Engineer: The target is a tetratricopeptide repeat protein from Chloroflexota: MSNANDETTRKQAYDLLREGVRLINAQRYGEAIAALEKAHDLLPDDPDIMITLGGALILAGKWNRAERFLQQAVEKHPENPRLWLNLAAAILGRLELSPRHRQDRAIEAYKKAIALDPVAPSAHYNVGLIYADRKDWDQAIRWFEDAVRANPADRDARWWLEKAKKARDAEVNDDE
The starting minibinder is: MPRRRFDGRFPLFEAAVGAIRREIREDEEEIDDSDDGEAAERAERSLMALRQRLSILKQVFQNMFEGLLERRR

Co-folded model of the target and the binder:
């Protein structure tokens, strides 16, 4: 059903989405969430609203809320790599506080995003960080190499690749 | 295919990235200058957390930016 009221509703939702984005850039995450919740109420299946609301929740540190919301979002749009990326971040939370089982789930979500978009932003790099946190340097190296291939200009991935190789070599020498 | 740039569209985001990168440089200098193994280890843990924060910030903004490009009409 498409009529003037439907067009008005879509325009209202997109105005709220744009307001939410502006508020995120201003680091006013609580206000952004409020605006984006209203946009989501108006267009509950719009993936850009879901991606942006999920992002706002992540940046606000509302990890559990973000995970629950984004889990539902990927069920509605399993083909959208940006939703899987945000779900992975929400599951992972703060890496230094993330238990192994959440890290495993985050890796699975990052892998979904990569299957849909082989150059998905930060996906290979964040998996590399997870393995580096575990001191699994062989896996970390492989993932950081993939990150450099996905984005050759990523100096953070290059730095970590070199760091991980040195850490691996130090372990080998110590075991001798 | 290179990821599209969004620099200059989010000036407060760019400032936040810069602040995190300054913290990263400070920790890197502390590691290079430190004779204390405990101080170096603390800085290494701080670096990992800072680099993850930076990566997530960039990921969220890139995801949002791609949606904005699709809606520019």
């Amino acid at each position: 059903m498409s009529n003037a009221n439907d067009e008005t509703t879509r325009k209202q939702a997109y105005d709220l989405l744009r307001e939410g984005v502006r508020l995120i850039n201003a680091q006013r995450y609580g206000e952004a969430i409020a605006a984006l919740e209203k946009a989501h109420d108006l267009l509950p299946d719009d993936p850009d609203i879901m991606i942006t609301l999920g992002g706002a929740l992540i940046l606000a540190g509302k990890w559990n809320r973000a995970e629950r919301f984004l889990q539902q979002a990927v069920e509605k749009h399993p083909e959208n790599p940006r939703l899987w990326l945000n779900l992975a971040a929400a599951i992972l939370g703060r890496l230094e506080l993330s238990p192994r089982h959440r890290q495993d789930r985050a890796i699975e979500a990052y892998k979904k995003a990569i299957a849909l978009d082989p150059v998905a932003p930060s996906a290979h790099y964040n998996v590399g960080l997870i393995y580096a946190d575990r001191k699994d340097w062989d896996q970390a190296i492989r993932w950081f190499e993939d990150a450099v291939r996905a984005n050759p200009a990523d100096r953070d991935a290059r730095w970590w690749l070199e760091k991980a190789k040195k850490a691996r070599d130090a372990e080998v020498n110590d075991d001798e | 295919m290179p990821r599209r740039r969004f620099d200059g569209r989010f000036p407060l985001f760019e400032a936040a990235v810069g602040a995190i990168r300054r913290e990263i440089r400070e920790d890197e200098e502390e590691i290079d200058d430190s004779d204390d193994g405990e101080a170096a280890e603390r800085a290494e843990r701080s670096l990992m957390a800072l680099r993850q924060r930076l990566s997530i910030l960039k990921q969220v903004f890139q995801n949002m930016f791609e949606g904005l490009l699709e809606r520019r009409r």
How does it sit?

Analyst: Its second helix lies along the target's helices, running from the target's Trp159 and Trp160, past Leu95 and Leu85, to Val21 and Tyr14. The binder's opening loop and first helix add contacts around the target's Asn25, Pro121 and Asp156. All structures and outcomes here are computed, not measured, and real binding may differ.

Engineer: What does Gln59→Thr/Phe61→Trp do to the binder?

Analyst: It is predicted to impair binding. The shorter Thr59 trades a hydrogen bond to the target's Leu85 backbone for one to Ser122. Trp61 loses the target's Ile24, perhaps because the larger ring fits poorly.

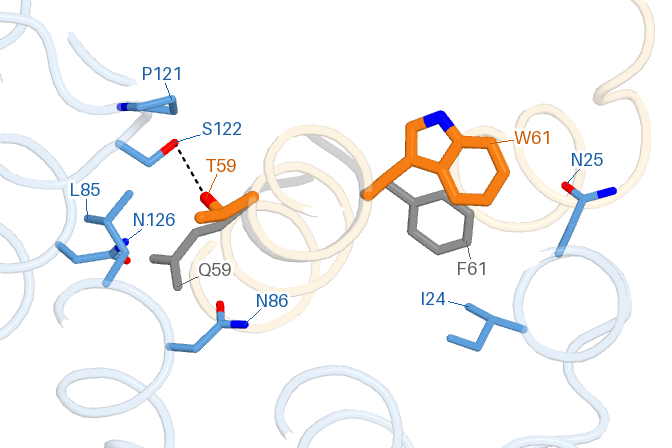
Gln59→Thr/Phe61→Trp near the target's Leu85 and Ile24, with old side chains gray, new ones orange and target residues blue. Throughout, dashed lines are the polar contacts of just the one model drawn; the description keeps to bonds found in a majority of the models.

Engineer: And Arg21→Gln/Gln52→Met?

Analyst: Predicted affinity falls. Gln21 gives up a salt bridge to the target's Asp156. Met52 gains contact with the target's Leu92 but cannot hydrogen-bond to the Gly93 and Leu95 backbone as glutamine does. Either loss could be responsible.

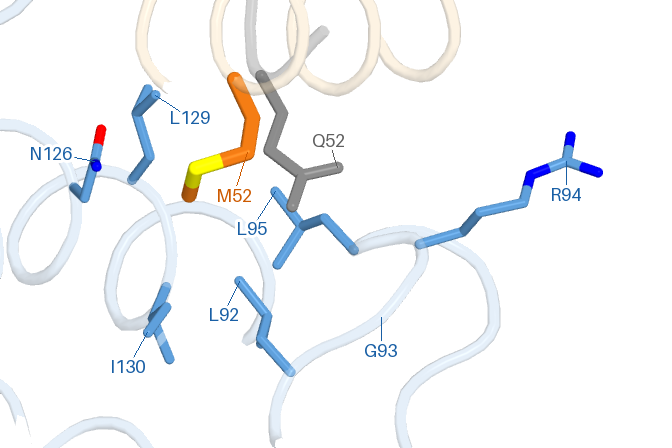
Gln52→Met beside the target's Leu92, Gly93 and Leu95.

Engineer: What about Phe13→Thr/Gln62→Phe?

Analyst: The pair is computed to be unfavorable. Position 13 loses its backbone hydrogen bond to the target's Asn25, while Phe62 simply rests against the target's Pro121, as glutamine does. The ring finds no new partner to offset that loss.

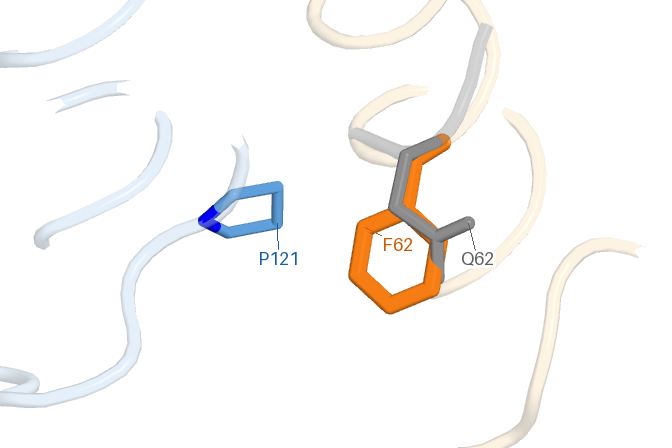
Gln62→Phe next to the target's Pro121.

Engineer: How does Arg51→Lys/Gln52→His fare?

Analyst: It is predicted to improve binding and becomes the working design. Lys51 preserves the salt bridge to the target's Asp156 and the contact with Trp159 and Trp160. His52 drops glutamine's backbone hydrogen bonds but nestles among the target's Leu92, Leu95 and Leu129. A compact ring may suit that leucine patch, though neither mutation can be credited alone.

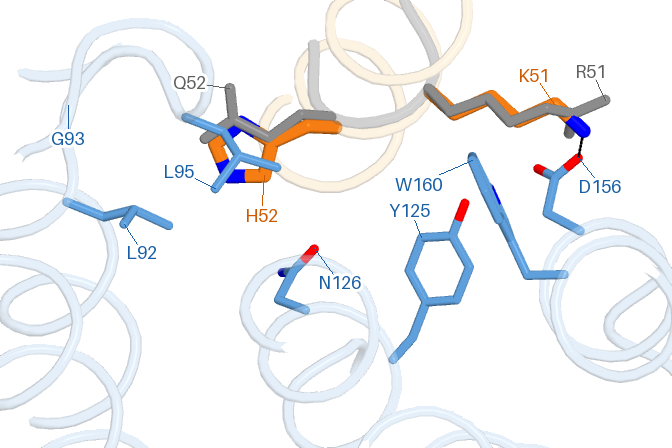
Arg51→Lys/Gln52→His near the target's Asp156, Trp160, Leu92 and Leu95.

Engineer: What happens with Gly18→Ala/Asn63→Ala?

Analyst: This is predicted to be neutral, so the working design stays. Position 18 has no lasting target contact either way. Ala63 keeps its backbone hydrogen bond to the target's Arg82 and loses the bond to Asn86. That bond may be dispensable, or offset by a new one from the binder's Gln59 to the target's Tyr110.

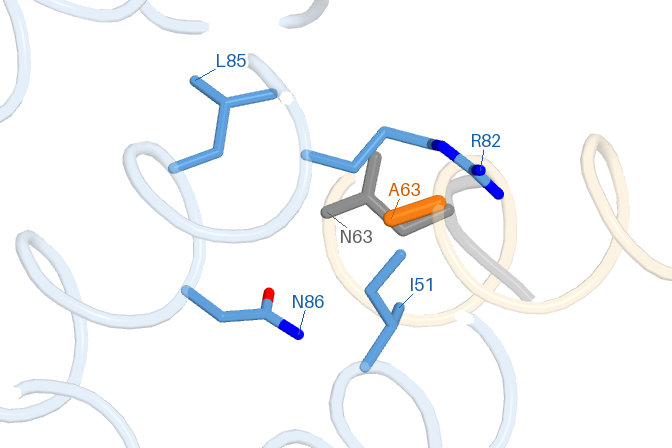
Asn63→Ala beside the target's Arg82 and Asn86.

Engineer: And Arg3→Thr/Ser55→His?

Analyst: That design is predicted to be harmful to binding. Thr3 loses arginine's hold on the target's Asp117, Val119 and Pro121, including a salt bridge. His55 swaps a hydrogen bond with the target's Asn126 for one with Asp156, which apparently does not compensate.

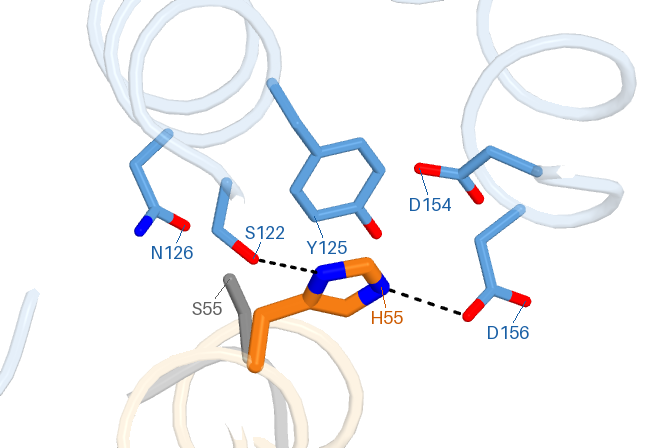
Ser55→His among the target's Ser122, Tyr125, Asn126 and Asp156.

Engineer: What does Met48→Thr/Arg71→Val do?

Analyst: Predicted affinity drops. Met48 spans the target's Leu95, Ala132, Asp133 and Trp160, whereas threonine reaches only Trp160. Val71 still touches the target's Tyr14 but forfeits the salt bridges to Asp46 and Asp48. Both replacements look too short, and valine also lacks the charge.

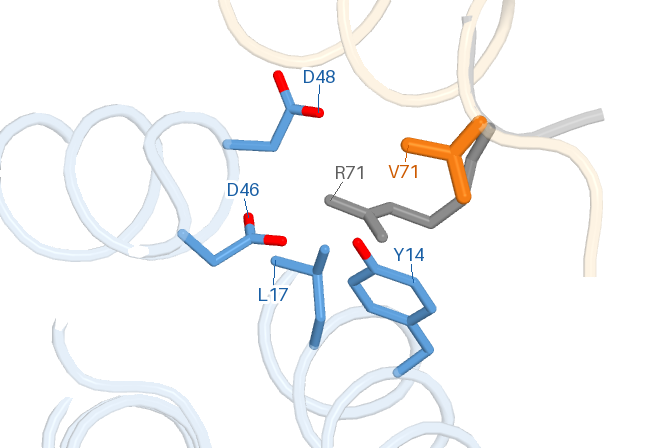
Arg71→Val near the target's Tyr14, Asp46 and Asp48.

Engineer: How about Leu47→Phe/Arg71→His?

Analyst: This is predicted to be deleterious. Phe47 adds the target's Trp160 to its contact with Trp159. His71 hydrogen-bonds to the target's Asp48 but forms no salt bridges, plausibly because histidine is shorter and mostly uncharged. The binder's Arg21 also loses its bridge to the target's Asp156.

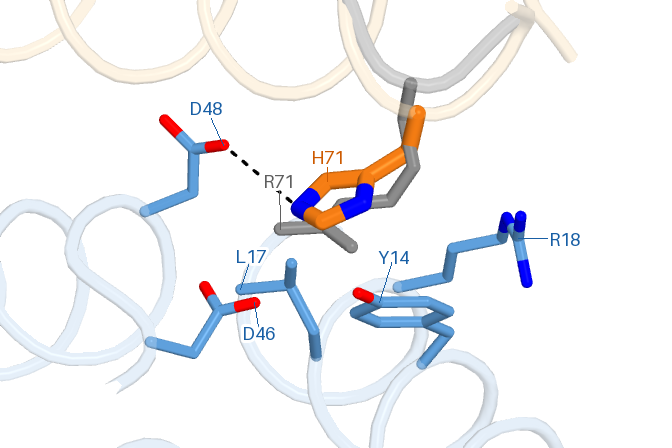
Arg71→His facing the target's Tyr14, Asp46 and Asp48.

Engineer: What comes of Glu28→Asp/Gln59→Asn?

Analyst: Shortening both side chains is computed to be unfavorable. Position 28 only grazes the target's Trp159 in either form. Asn59 leaves the target's Leu85 and bonds to the Pro121 backbone instead, suggesting that glutamine's extra length matters.

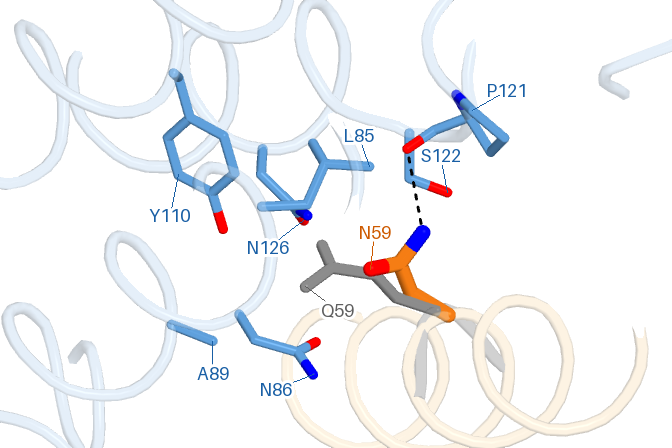
Gln59→Asn near the target's Leu85 and Pro121.

Engineer: And Ala49→Asp/Asn63→Asp?

Analyst: Predicted affinity falls sharply. Asp49 gains a salt bridge to the target's Arg94 but presses against the like-charged Glu96. Asp63 loses the hydrogen bond to the target's Asn86 and forms no salt bridge with Arg82. Since Ala63 loses the same bond in a neutral design, the added negative charges are the likelier cause.

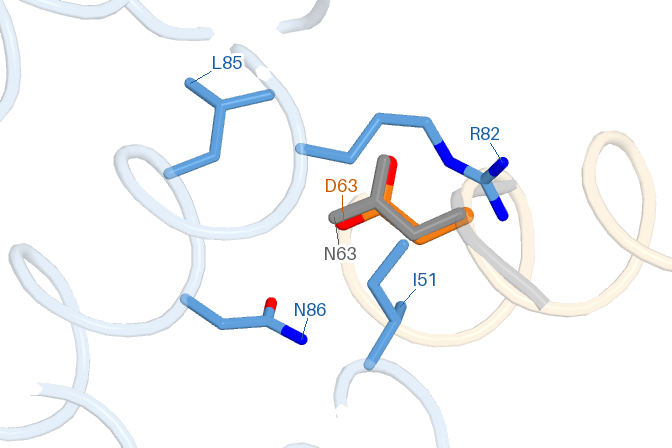
Asn63→Asp beside the target's Arg82 and Asn86.

Engineer: What about Lys51→Glu/Leu57→Arg?

Analyst: It is predicted to impair binding. Glu51 probably turns attraction to the target's Asp156 into repulsion, and it loses Trp159. New hydrogen bonds, from Glu51 to the target's Tyr125 and from Arg57 to its Tyr29, do not appear to make up for that.

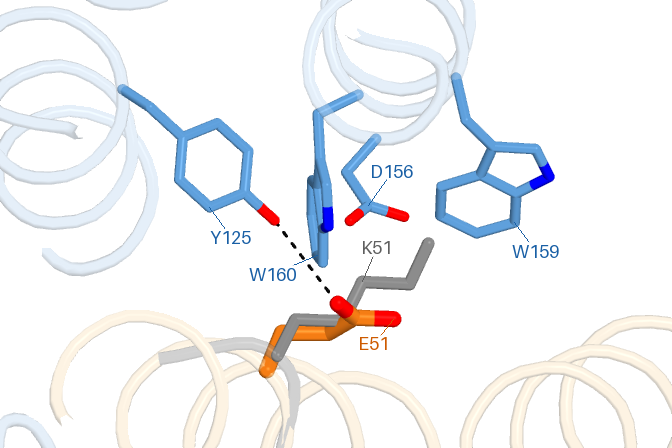
Lys51→Glu near the target's Tyr125, Asp156, Trp159 and Trp160.

Engineer: How does His52→Arg/Arg71→Phe fare?

Analyst: It is predicted to be very harmful. Arg52 hydrogen-bonds to the target's Asn126 and Gly93 backbone, but loses Leu95 and brings a charge among leucines. Phe71 makes no lasting contact, abandoning the target's Tyr14, Asp46 and Asp48. The binder's Arg3 lets go too, so both ends of the interface seem loosened.

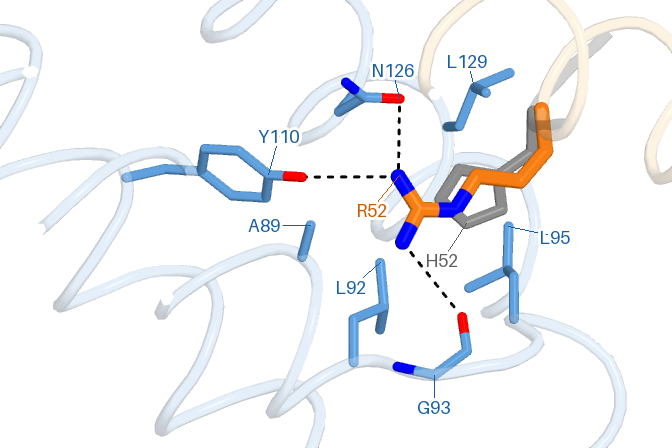
His52→Arg among the target's Leu92, Gly93, Leu95 and Asn126.

Engineer: And Leu57→Arg/Gln59→Asn together?

Analyst: The combination is computed to be unfavorable. Arg57 again reaches the target's Tyr29 while keeping Leu59, and Asn59 again exchanges the target's Leu85 for Pro121. The binder's Arg3 also loses its contacts. Neither mutation appears alone, so their shares remain uncertain.

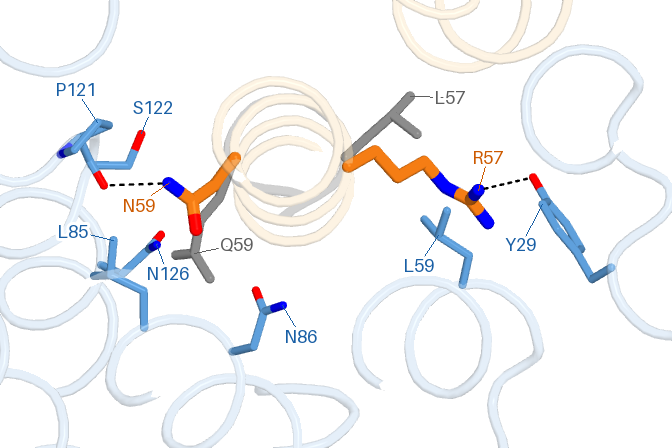
Leu57→Arg/Gln59→Asn near the target's Tyr29, Leu59, Leu85 and Pro121.

Engineer: What does Arg3→Tyr/His52→Asp do?

Analyst: Predicted affinity declines. Tyr3 finds no stable partner in place of the target's Asp117. Asp52 bonds to the target's Leu95 backbone but loses Leu92 and Leu129, and its charge sits near Glu96, a probable mismatch.

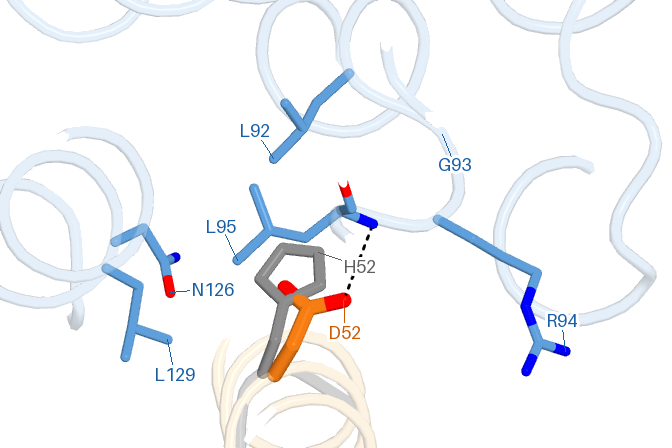
His52→Asp beside the target's Leu92, Leu95 and Leu129.

Engineer: How about Phe10→Ile/Met64→Thr?

Analyst: That pair is predicted to be deleterious. Ile10 loses the target's Val21 and only brushes Asn25. Thr64 keeps the target's Val21 but no longer reaches Ile24 or Thr52. The smaller side chains likely leave this hydrophobic patch underfilled.

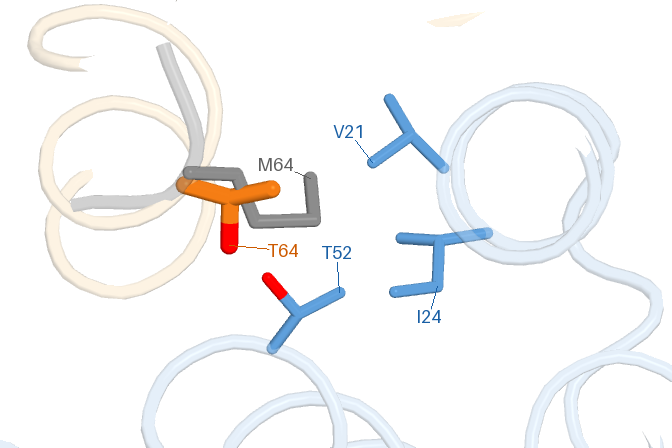
Met64→Thr facing the target's Val21, Ile24 and Thr52.

Engineer: And Leu12→Gly/Ala16→Leu?

Analyst: This is predicted to be beneficial and becomes the working design. Gly12 gives up leucine's side-chain contact with the target's Asn25 and Ala26 and gains a backbone hydrogen bond to Asn25. Leu16 only skims the target's Gln27 and Tyr29. Glycine may let the backbone settle closer, but the contacts explain the gain only partly.

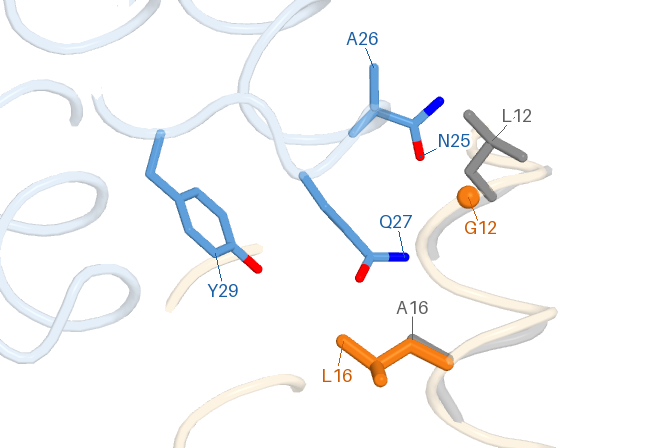
Leu12→Gly/Ala16→Leu near the target's Asn25, Ala26, Gln27 and Tyr29.

Engineer: Which design is best overall?

Analyst: The one carrying Leu12→Gly/Ala16→Leu/Arg51→Lys/Gln52→His, which has a confidently modelled interface and is predicted to bind better than the start.
Its sequence is: MPRRRFDGRFPGFEALVGAIRREIREDEEEIDDSDDGEAAERAERSLMALKHRLSILKQVFQNMFEGLLERRR

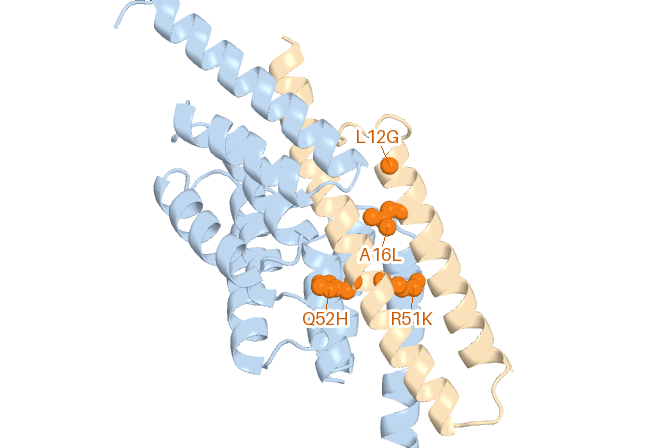
The final complex, with the target pale blue, the binder pale orange and side chains that differ from the start as orange spheres.

Engineer: So what does this target want from a binder?

Analyst: Mutations come in pairs, so each assignment is an inference. The predictions favor positive side chains facing the target's aspartates: Arg3 at Asp117, Arg21 and Lys51 at Asp156, and Arg71 at Asp46 and Asp48. They favor sizeable hydrophobic residues, with Met48 by the target's Leu95 and Trp160, and Phe10, Phe61 and Met64 around its Val21 and Ile24.

They also favor histidine at binder position 52 among the target's leucines, glutamine at 59 to reach the target's Leu85, and backbone hydrogen bonds from positions 12 and 13 to its Asn25. They disfavor shortening these hydrophobic anchors, removing the positive charges, and placing acidic residues near the target's Glu96 or Asp156.